# Designing a minibinder for a putative pre-16S rRNA nuclease

Our target was a putative pre-16S rRNA nuclease from Armatimonadota, or possibly one domain of it.

Target sequence: MRIAALDYGAKRVGVAVANTELGIPLPAGILPNDLEQIVNWLQRENIERVVVGAPYLMWGEKGERVQEIERFAESLSQRLGIPVELLDERLTTIEAERRLRESNARCAKRKQAVDAVAAALLLEIYLRRLGI

Starting binder: HKKKDKDPKSIKKLKKKAKKLKDFLPEIASAIKFLKQVLKDFEKDEEDSEDNRKLIKIVKFFLRRYQKKYKELKKILKKVKALGKDVKDIESQ

Every structure and every effect on binding described here was computed, not measured.

## 1. Phe42Met/Asp51Tyr/Lys69Arg

We compared each variant with the best binder so far, the parent. In the starting binder, Phe42 lay against target Arg110 and Val114, Asp51 against Leu100, and Lys69 against Leu22 and Ile24.

Together, the mutations were predicted to weaken binding. The model could not place this variant reliably, leaving no contacts to show which was responsible.

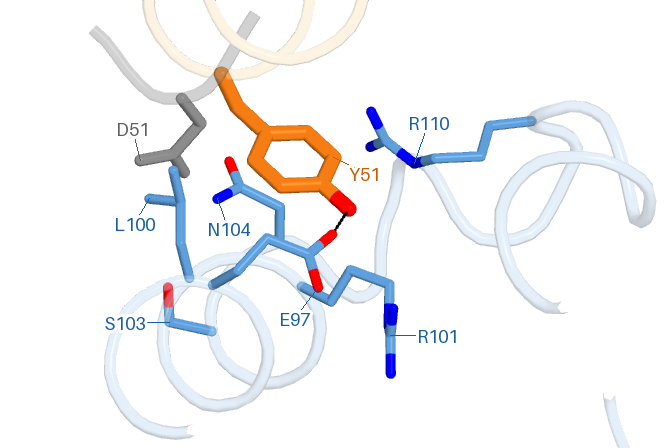
Asp51Tyr near target Leu100, Asn104 and Arg110, with the old side chain gray, the new one orange and target residues blue. These views use one predicted model apiece and draw its polar contacts as dashes; only those that persist from model to model count as bonds in the text.

## 2. Leu35Lys/Asp45Ala

Binder Leu35, in helix 2, only grazed target Val117, while Asp45 formed a salt bridge with target Arg110.

Predicted affinity fell sharply, and no dependable complex emerged. Putting a charge beside a hydrophobic residue and removing a salt bridge could each have been costly.

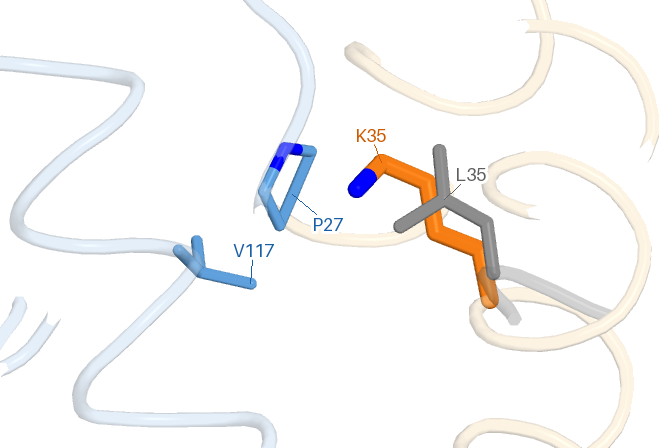
Leu35Lys beside target Pro27 and Val117.

## 3. Phe42Tyr

Here we added just a hydroxyl to the binder ring that rested on target Arg110 and Val114.

Predicted affinity increased, and this variant became the parent. Tyr42 still lay against Arg110, though no longer against Val114. A ring with a polar tip may suit a charged neighbor, but no new hydrogen bond appeared to explain the gain.

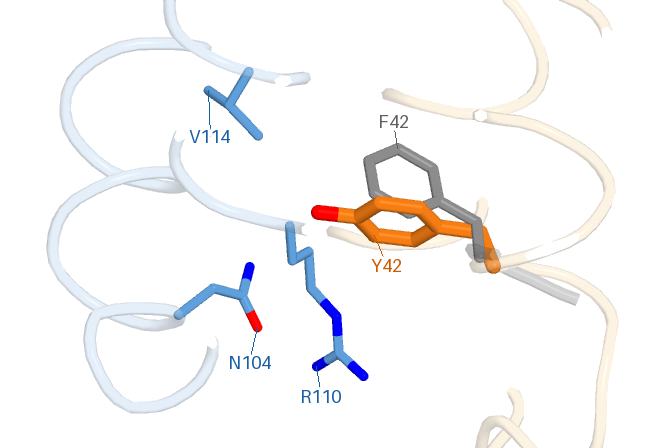
Phe42Tyr with target Asn104, Arg110 and Val114.

## 4. Glu27Trp/Ile58Phe

Binder Glu27 made a salt bridge with target Arg2 and a hydrogen bond to Asn19, despite the like charge of target Glu45 nearby. In helix 3, Ile58 touched target Glu97 and Leu121.

The pair was predicted to weaken binding greatly, and the binder's position became uncertain. Tryptophan cannot replace that salt bridge, and either larger ring might have crowded the interface.

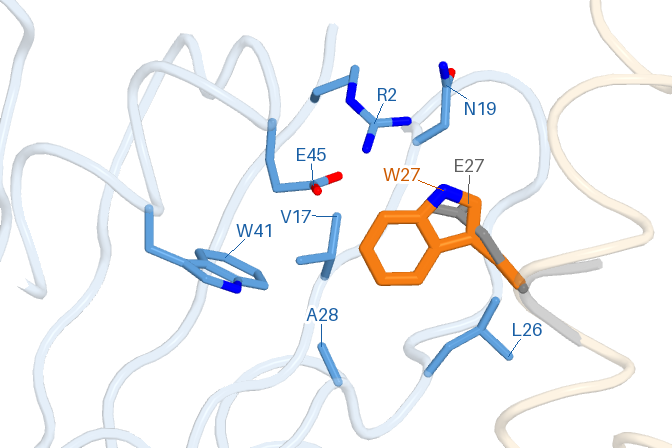
Glu27Trp among target Arg2, Asn19, Leu26 and Glu45.

## 5. Lys20Asn/Glu46Asp

Binder Lys20 paired with the opposite charge of target Glu21. Glu46, in a binder loop, had no lasting contact with the target.

This variant lowered predicted affinity. Asn20 offered Glu21 a hydrogen bond in place of the salt bridge, probably a poor trade, and Asp46 made no steady contact. Binder Glu27 also lost its hydrogen bond to target Asn19.

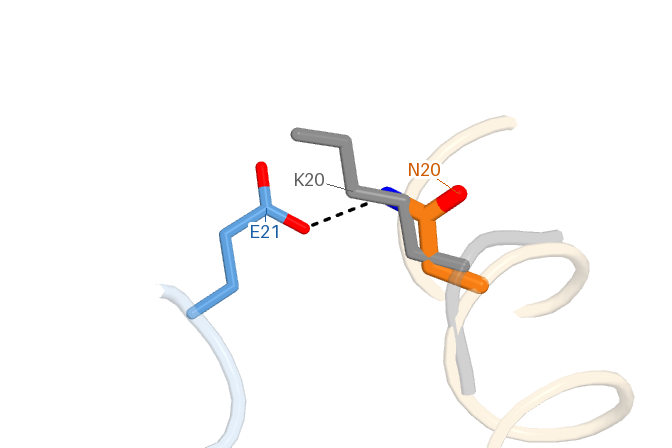
Lys20Asn facing target Glu21.

## 6. Phe24Trp/Glu27Tyr/Phe34Met

All three positions lay in binder helix 2. Phe24 covered target Asn19, Glu21 and Leu22, Glu27 bonded to Arg2 and Asn19, and Phe34 sat on Pro27, Ala113 and Ala116.

Predicted affinity decreased. Trp24 spread farther, reaching target Arg2, Val17, Ala18 and Leu26, but Tyr27 merely brushed Leu26 and Glu45, and Met34 gave up Ala116. The wider coverage apparently could not make up for the lost polar bonds and packing.

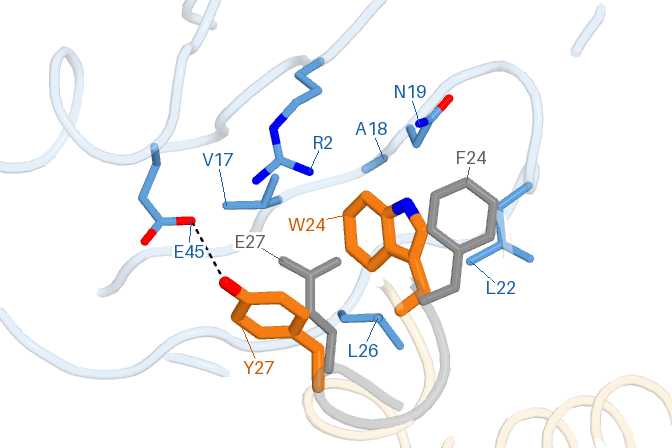
Phe24Trp and Glu27Tyr around target Arg2, Asn19, Leu22 and Leu26.

## 7. Glu27Tyr

Now we saw the tyrosine alone, replacing the binder glutamate that engaged target Arg2 and Asn19.

The predicted loss of affinity was large, with no trustworthy binding geometry. That suggested the carboxylate mattered, even so close to target Glu45. It also hinted that Phe24Trp, Phe34Met or both had softened the loss in the previous variant.

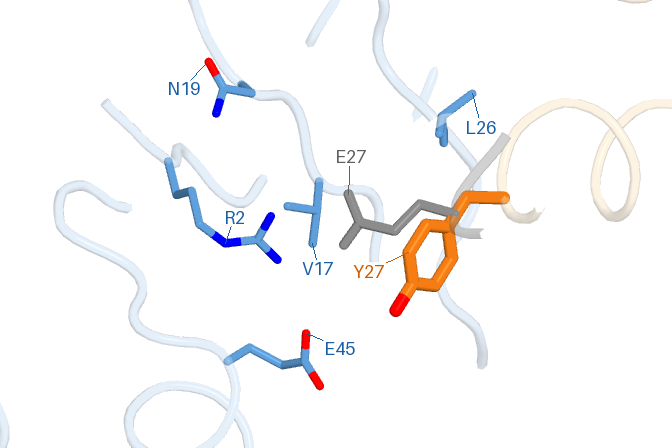
Glu27Tyr near target Arg2, Asn19 and Glu45.

## 8. Lys2Ile/Asp51Ala/Arg65Gln

Binder Lys2, in helix 1, had no steady partner on the target. In helix 3, Asp51 leaned on target Leu100, and Arg65 formed a salt bridge with Glu124.

The combination was predicted to strengthen binding, so we carried all three forward. Ala51 kept the Leu100 contact, while Ile2 and Gln65 made no stable ones. Binder Phe62 gained target Glu124, although Glu27 lost Asn19 and Ile58 lost Leu121. A small nonpolar residue plausibly suited leucine better than a charged one did, but no mutation was tested alone.

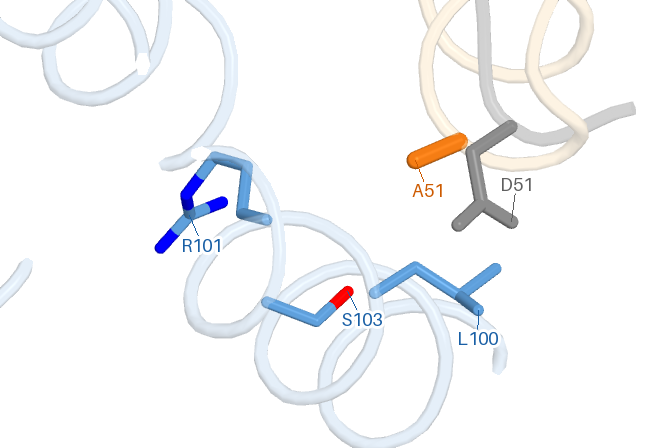
Asp51Ala beside target Leu100, Arg101 and Ser103.

## 9. Lys20Met/Gln37Asn/Asn52Lys

Of these binder residues, only Lys20 consistently met the target, through packing and a salt bridge with Glu21.

The prediction was for weaker binding. Met20 preserved the packing without the charge, Asn37 and Lys52 found no regular partners, and binder Phe62 slipped off target Pro25. As with Lys20Asn, the missing salt bridge was a reasonable suspect.

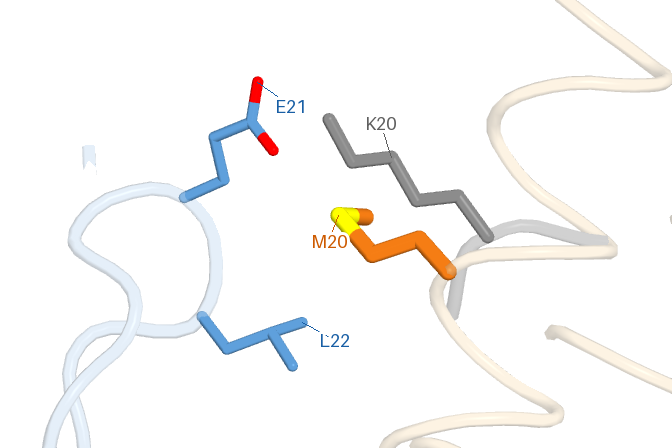
Lys20Met next to target Glu21 and Leu22.

## 10. Lys69Trp

Lys69, in binder helix 3, lay across Leu22 and Ile24 in a target loop.

This single mutation cut predicted affinity severely. Trp69 retained only Ile24. Binder Ile28 picked up target Leu26, but Phe62 lost Pro25 and Glu124. Lysine's flexible hydrocarbon stem seemed to fit this hydrophobic loop better than a broad, rigid ring.

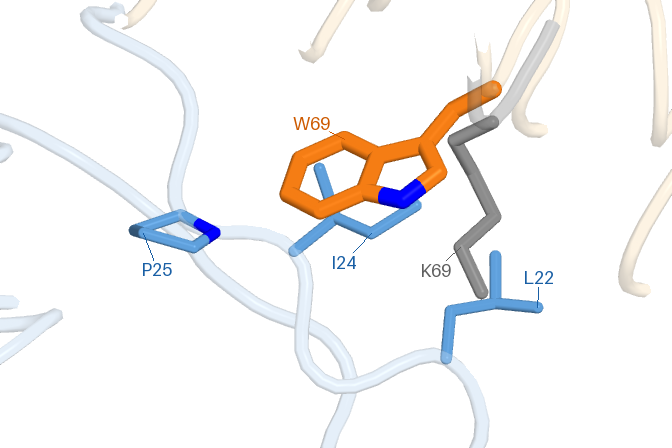
Lys69Trp against target Leu22, Ile24 and Pro25.

## 11. Asp41Tyr/Phe62Trp/Tyr66Leu

Binder Asp41 scarcely reached target Arg110, whereas Phe62 contacted Pro25, Ala120, Leu121 and Glu124. Tyr66 ran along target Ile24 through Pro27 and hydrogen-bonded to the Pro25 backbone.

Modelled binding became much weaker. Tyr41 packed against target Lys109 and Arg110, and Trp62 took over the bond to Pro25, but Leu66 reached only Ile24. Losing the tyrosine's broad coverage of the target probably outweighed those additions.

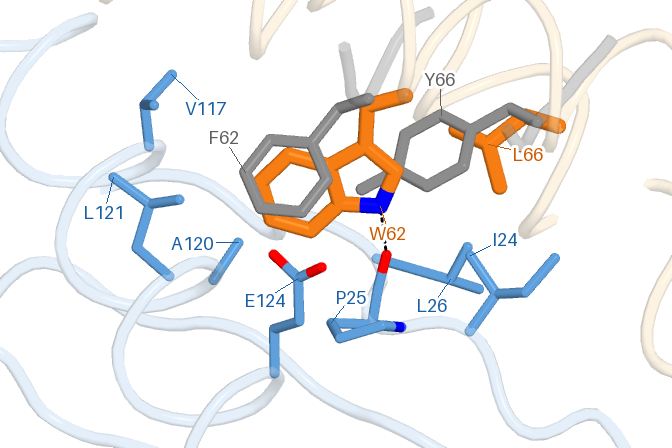
Phe62Trp and Tyr66Leu with target Ile24, Pro25, Leu26, Ala120 and Leu121.

## 12. Glu27Met/Val59Leu/Gln65His

Binder Glu27 held its salt bridge to target Arg2, Val59 lightly touched Val117, and Gln65 had no persistent contact.

We saw a steep drop in predicted affinity, and the complex could not be modelled with confidence. The cause was not isolated, but every variant that removed the charge at binder position 27 had fared worse than its parent.

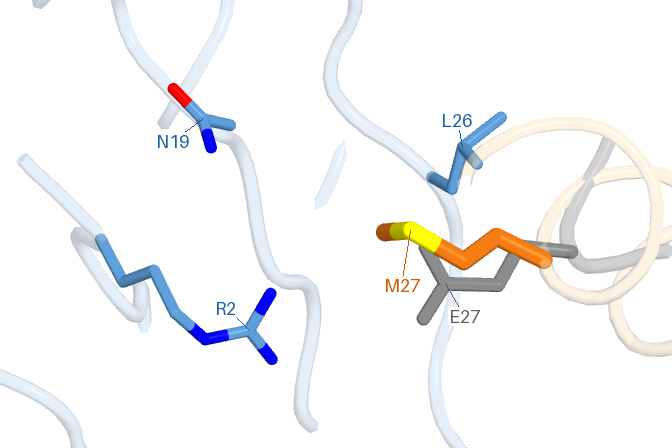
Glu27Met near target Arg2, Asn19 and Leu26.

## 13. Leu73Ala

This mutation shortened a helix 3 leucine of the binder that rested on target Leu22.

It was predicted to weaken binding. Ala73 made no steady contact, and farther away, binder Asp45 stopped packing against target Arg110. Alanine was presumably too short to help cover Leu22.

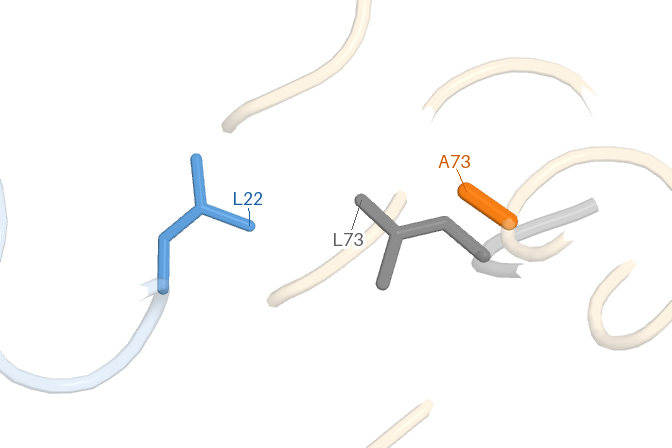
Leu73Ala opposite target Leu22.

## 14. Ala31Ile/Leu35Ala/Asp41Gly

Along binder helix 2, Ala31 sat against target Leu26, Leu35 skimmed Pro27 and Val117, and Asp41 just reached Arg110.

Predicted affinity plunged, and no convincing arrangement was found. Isoleucine may have been too bulky against Leu26, alanine may have left a gap, or glycine may have loosened the helix. We could not separate these possibilities.

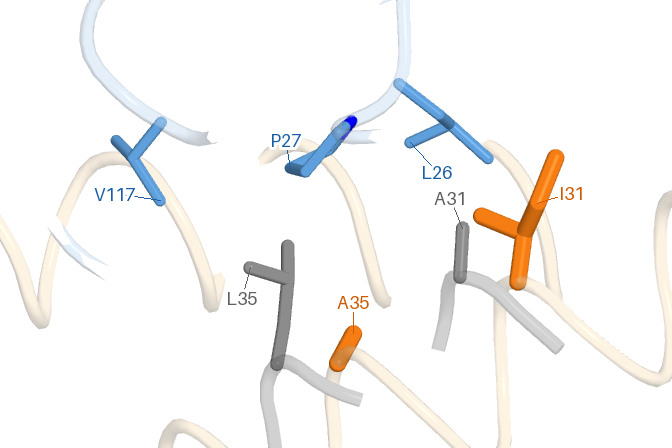
Ala31Ile and Leu35Ala facing target Leu26, Pro27 and Val117.

## 15. Lys20Ser/Phe62His

Binder Lys20 paired with target Glu21, and Phe62 spanned Pro25, Ala120, Leu121 and Glu124.

These mutations were predicted to weaken binding substantially, leaving the binder's placement unresolved. Serine could not supply the salt bridge, and the smaller, polar histidine was likely a poor match for a mostly hydrophobic patch.

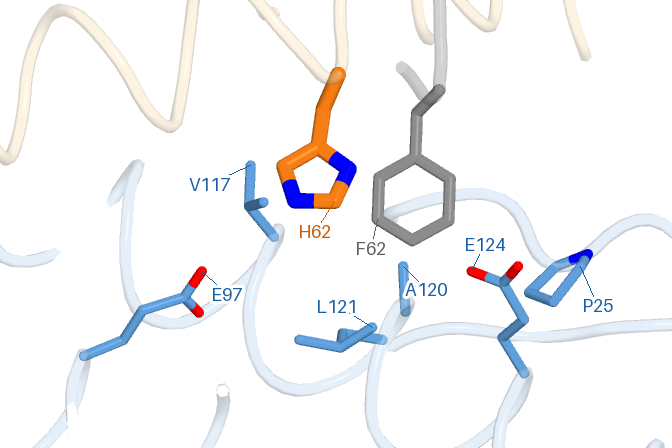
Phe62His among target Pro25, Ala120, Leu121 and Glu124.

## 16. Phe24Leu/Asp41Glu/Glu47Phe

Binder Phe24 lay on target Asn19 and Leu22. Asp41 and the loop residue Glu47 made only glancing contact with target Arg110 and Asn104, respectively.

Computed affinity decreased markedly. Leu24 kept the same partners, Glu41 made a backbone hydrogen bond with Arg110, and Phe47 had no steady contact. Elsewhere, binder Phe62 lost target Pro25 and Lys69 lost Leu22. These modest shifts did not readily explain so large a drop.

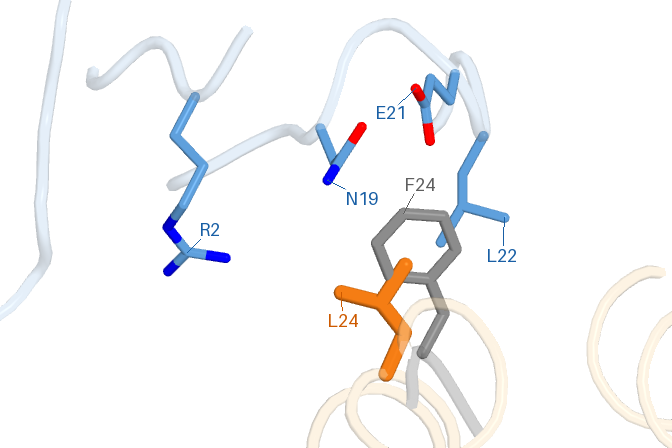
Phe24Leu with target Asn19, Glu21 and Leu22.

## 17. Lys20Glu/Phe34Glu/Leu73Gln

Binder Lys20 was salt-bridged to target Glu21, Phe34 covered Pro27, Ala113 and Ala116, and Leu73 met Leu22.

Far weaker binding was predicted, without a credible docked structure. Glu20 would be expected to repel Glu21, while Glu34 and Gln73 would bring polar groups onto hydrophobic surfaces. Any of them could have contributed.

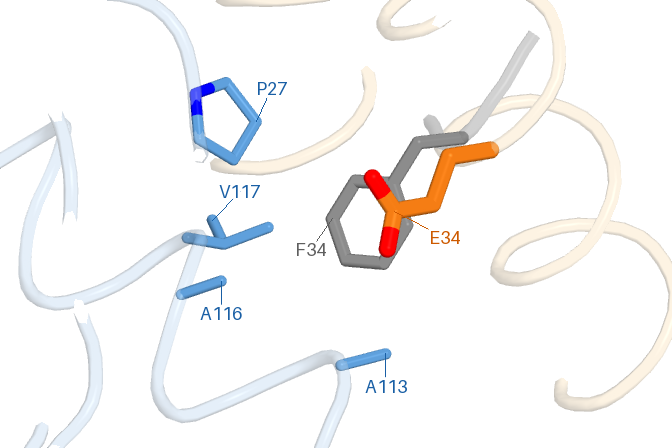
Phe34Glu beside target Pro27, Ala113 and Ala116.

## 18. Val38Leu/Phe61Arg

Val38, in binder helix 2, contacted target Ala113. Phe61, in helix 3, only brushed target Glu124 and Arg128.

Predicted affinity rose, and we kept both mutations. Leu38 stayed on Ala113, while Arg61 formed a salt bridge with Glu124, which had lost its earlier partner through Arg65Gln. Binder Ile58 regained target Leu121, and Phe62 exchanged Pro25 for Val117. The new charge pair was an appealing explanation, though the larger leucine may also have helped.

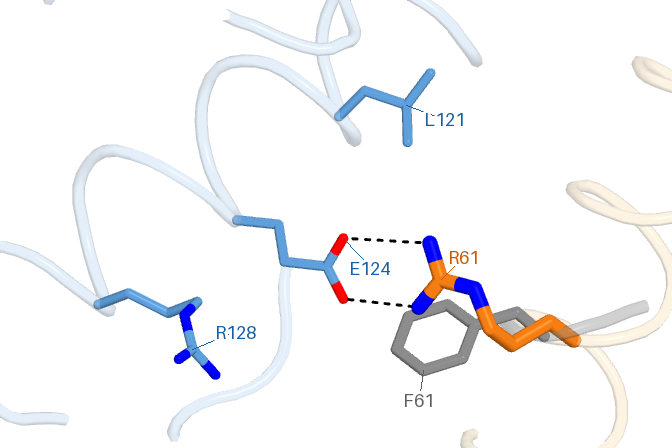
Phe61Arg near target Leu121, Glu124 and Arg128.

## The resulting design

That variant was the best overall, carrying Lys2Ile/Val38Leu/Phe42Tyr/Asp51Ala/Phe61Arg/Arg65Gln. Its interface was modelled confidently, and its predicted affinity was far higher than the starting binder's.

Final binder: HIKKDKDPKSIKKLKKKAKKLKDFLPEIASAIKFLKQLLKDYEKDEEDSEANRKLIKIVKRFLRQYQKKYKELKKILKKVKALGKDVKDIESQ

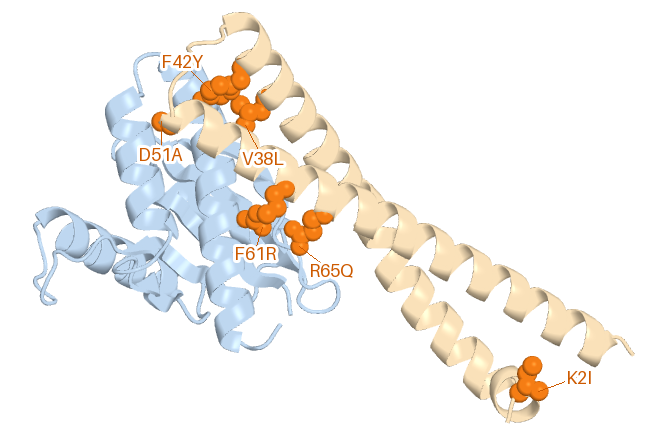
The final complex, with the target pale blue, the binder pale orange and side chains that differ from the start as orange spheres.

## What this target wants

The predictions favored a hydrophobic interface built from binder helices 2 and 3. Phe24, Ile28, Ala31, Lys69 and Leu73 covered the target stretch from Leu22 to Pro27, where Tyr66 combined a broad ring with a backbone hydrogen bond. Phe34, Leu38, Leu55, Ile58, Val59 and Phe62 met the target helix from Ala113 to Leu121. Tyrosine was preferred at binder position 42, against target Arg110, and a small alanine at 51 was compatible with Leu100.

Around this core, they favored complementary charges: binder Glu27 with target Arg2, Lys20 with Glu21, Asp45 with Arg110, Glu47 with Arg106, and Arg61 with Glu124.

The clearest things to avoid, each predicted to weaken binding on its own, were trading the binder's acid at 27 for tyrosine, placing tryptophan at 69 and trimming Leu73 to alanine. Combined mutations also argued, less directly, against removing the positive charge at 20, making 34 or 62 polar, and giving up the tyrosine at 66.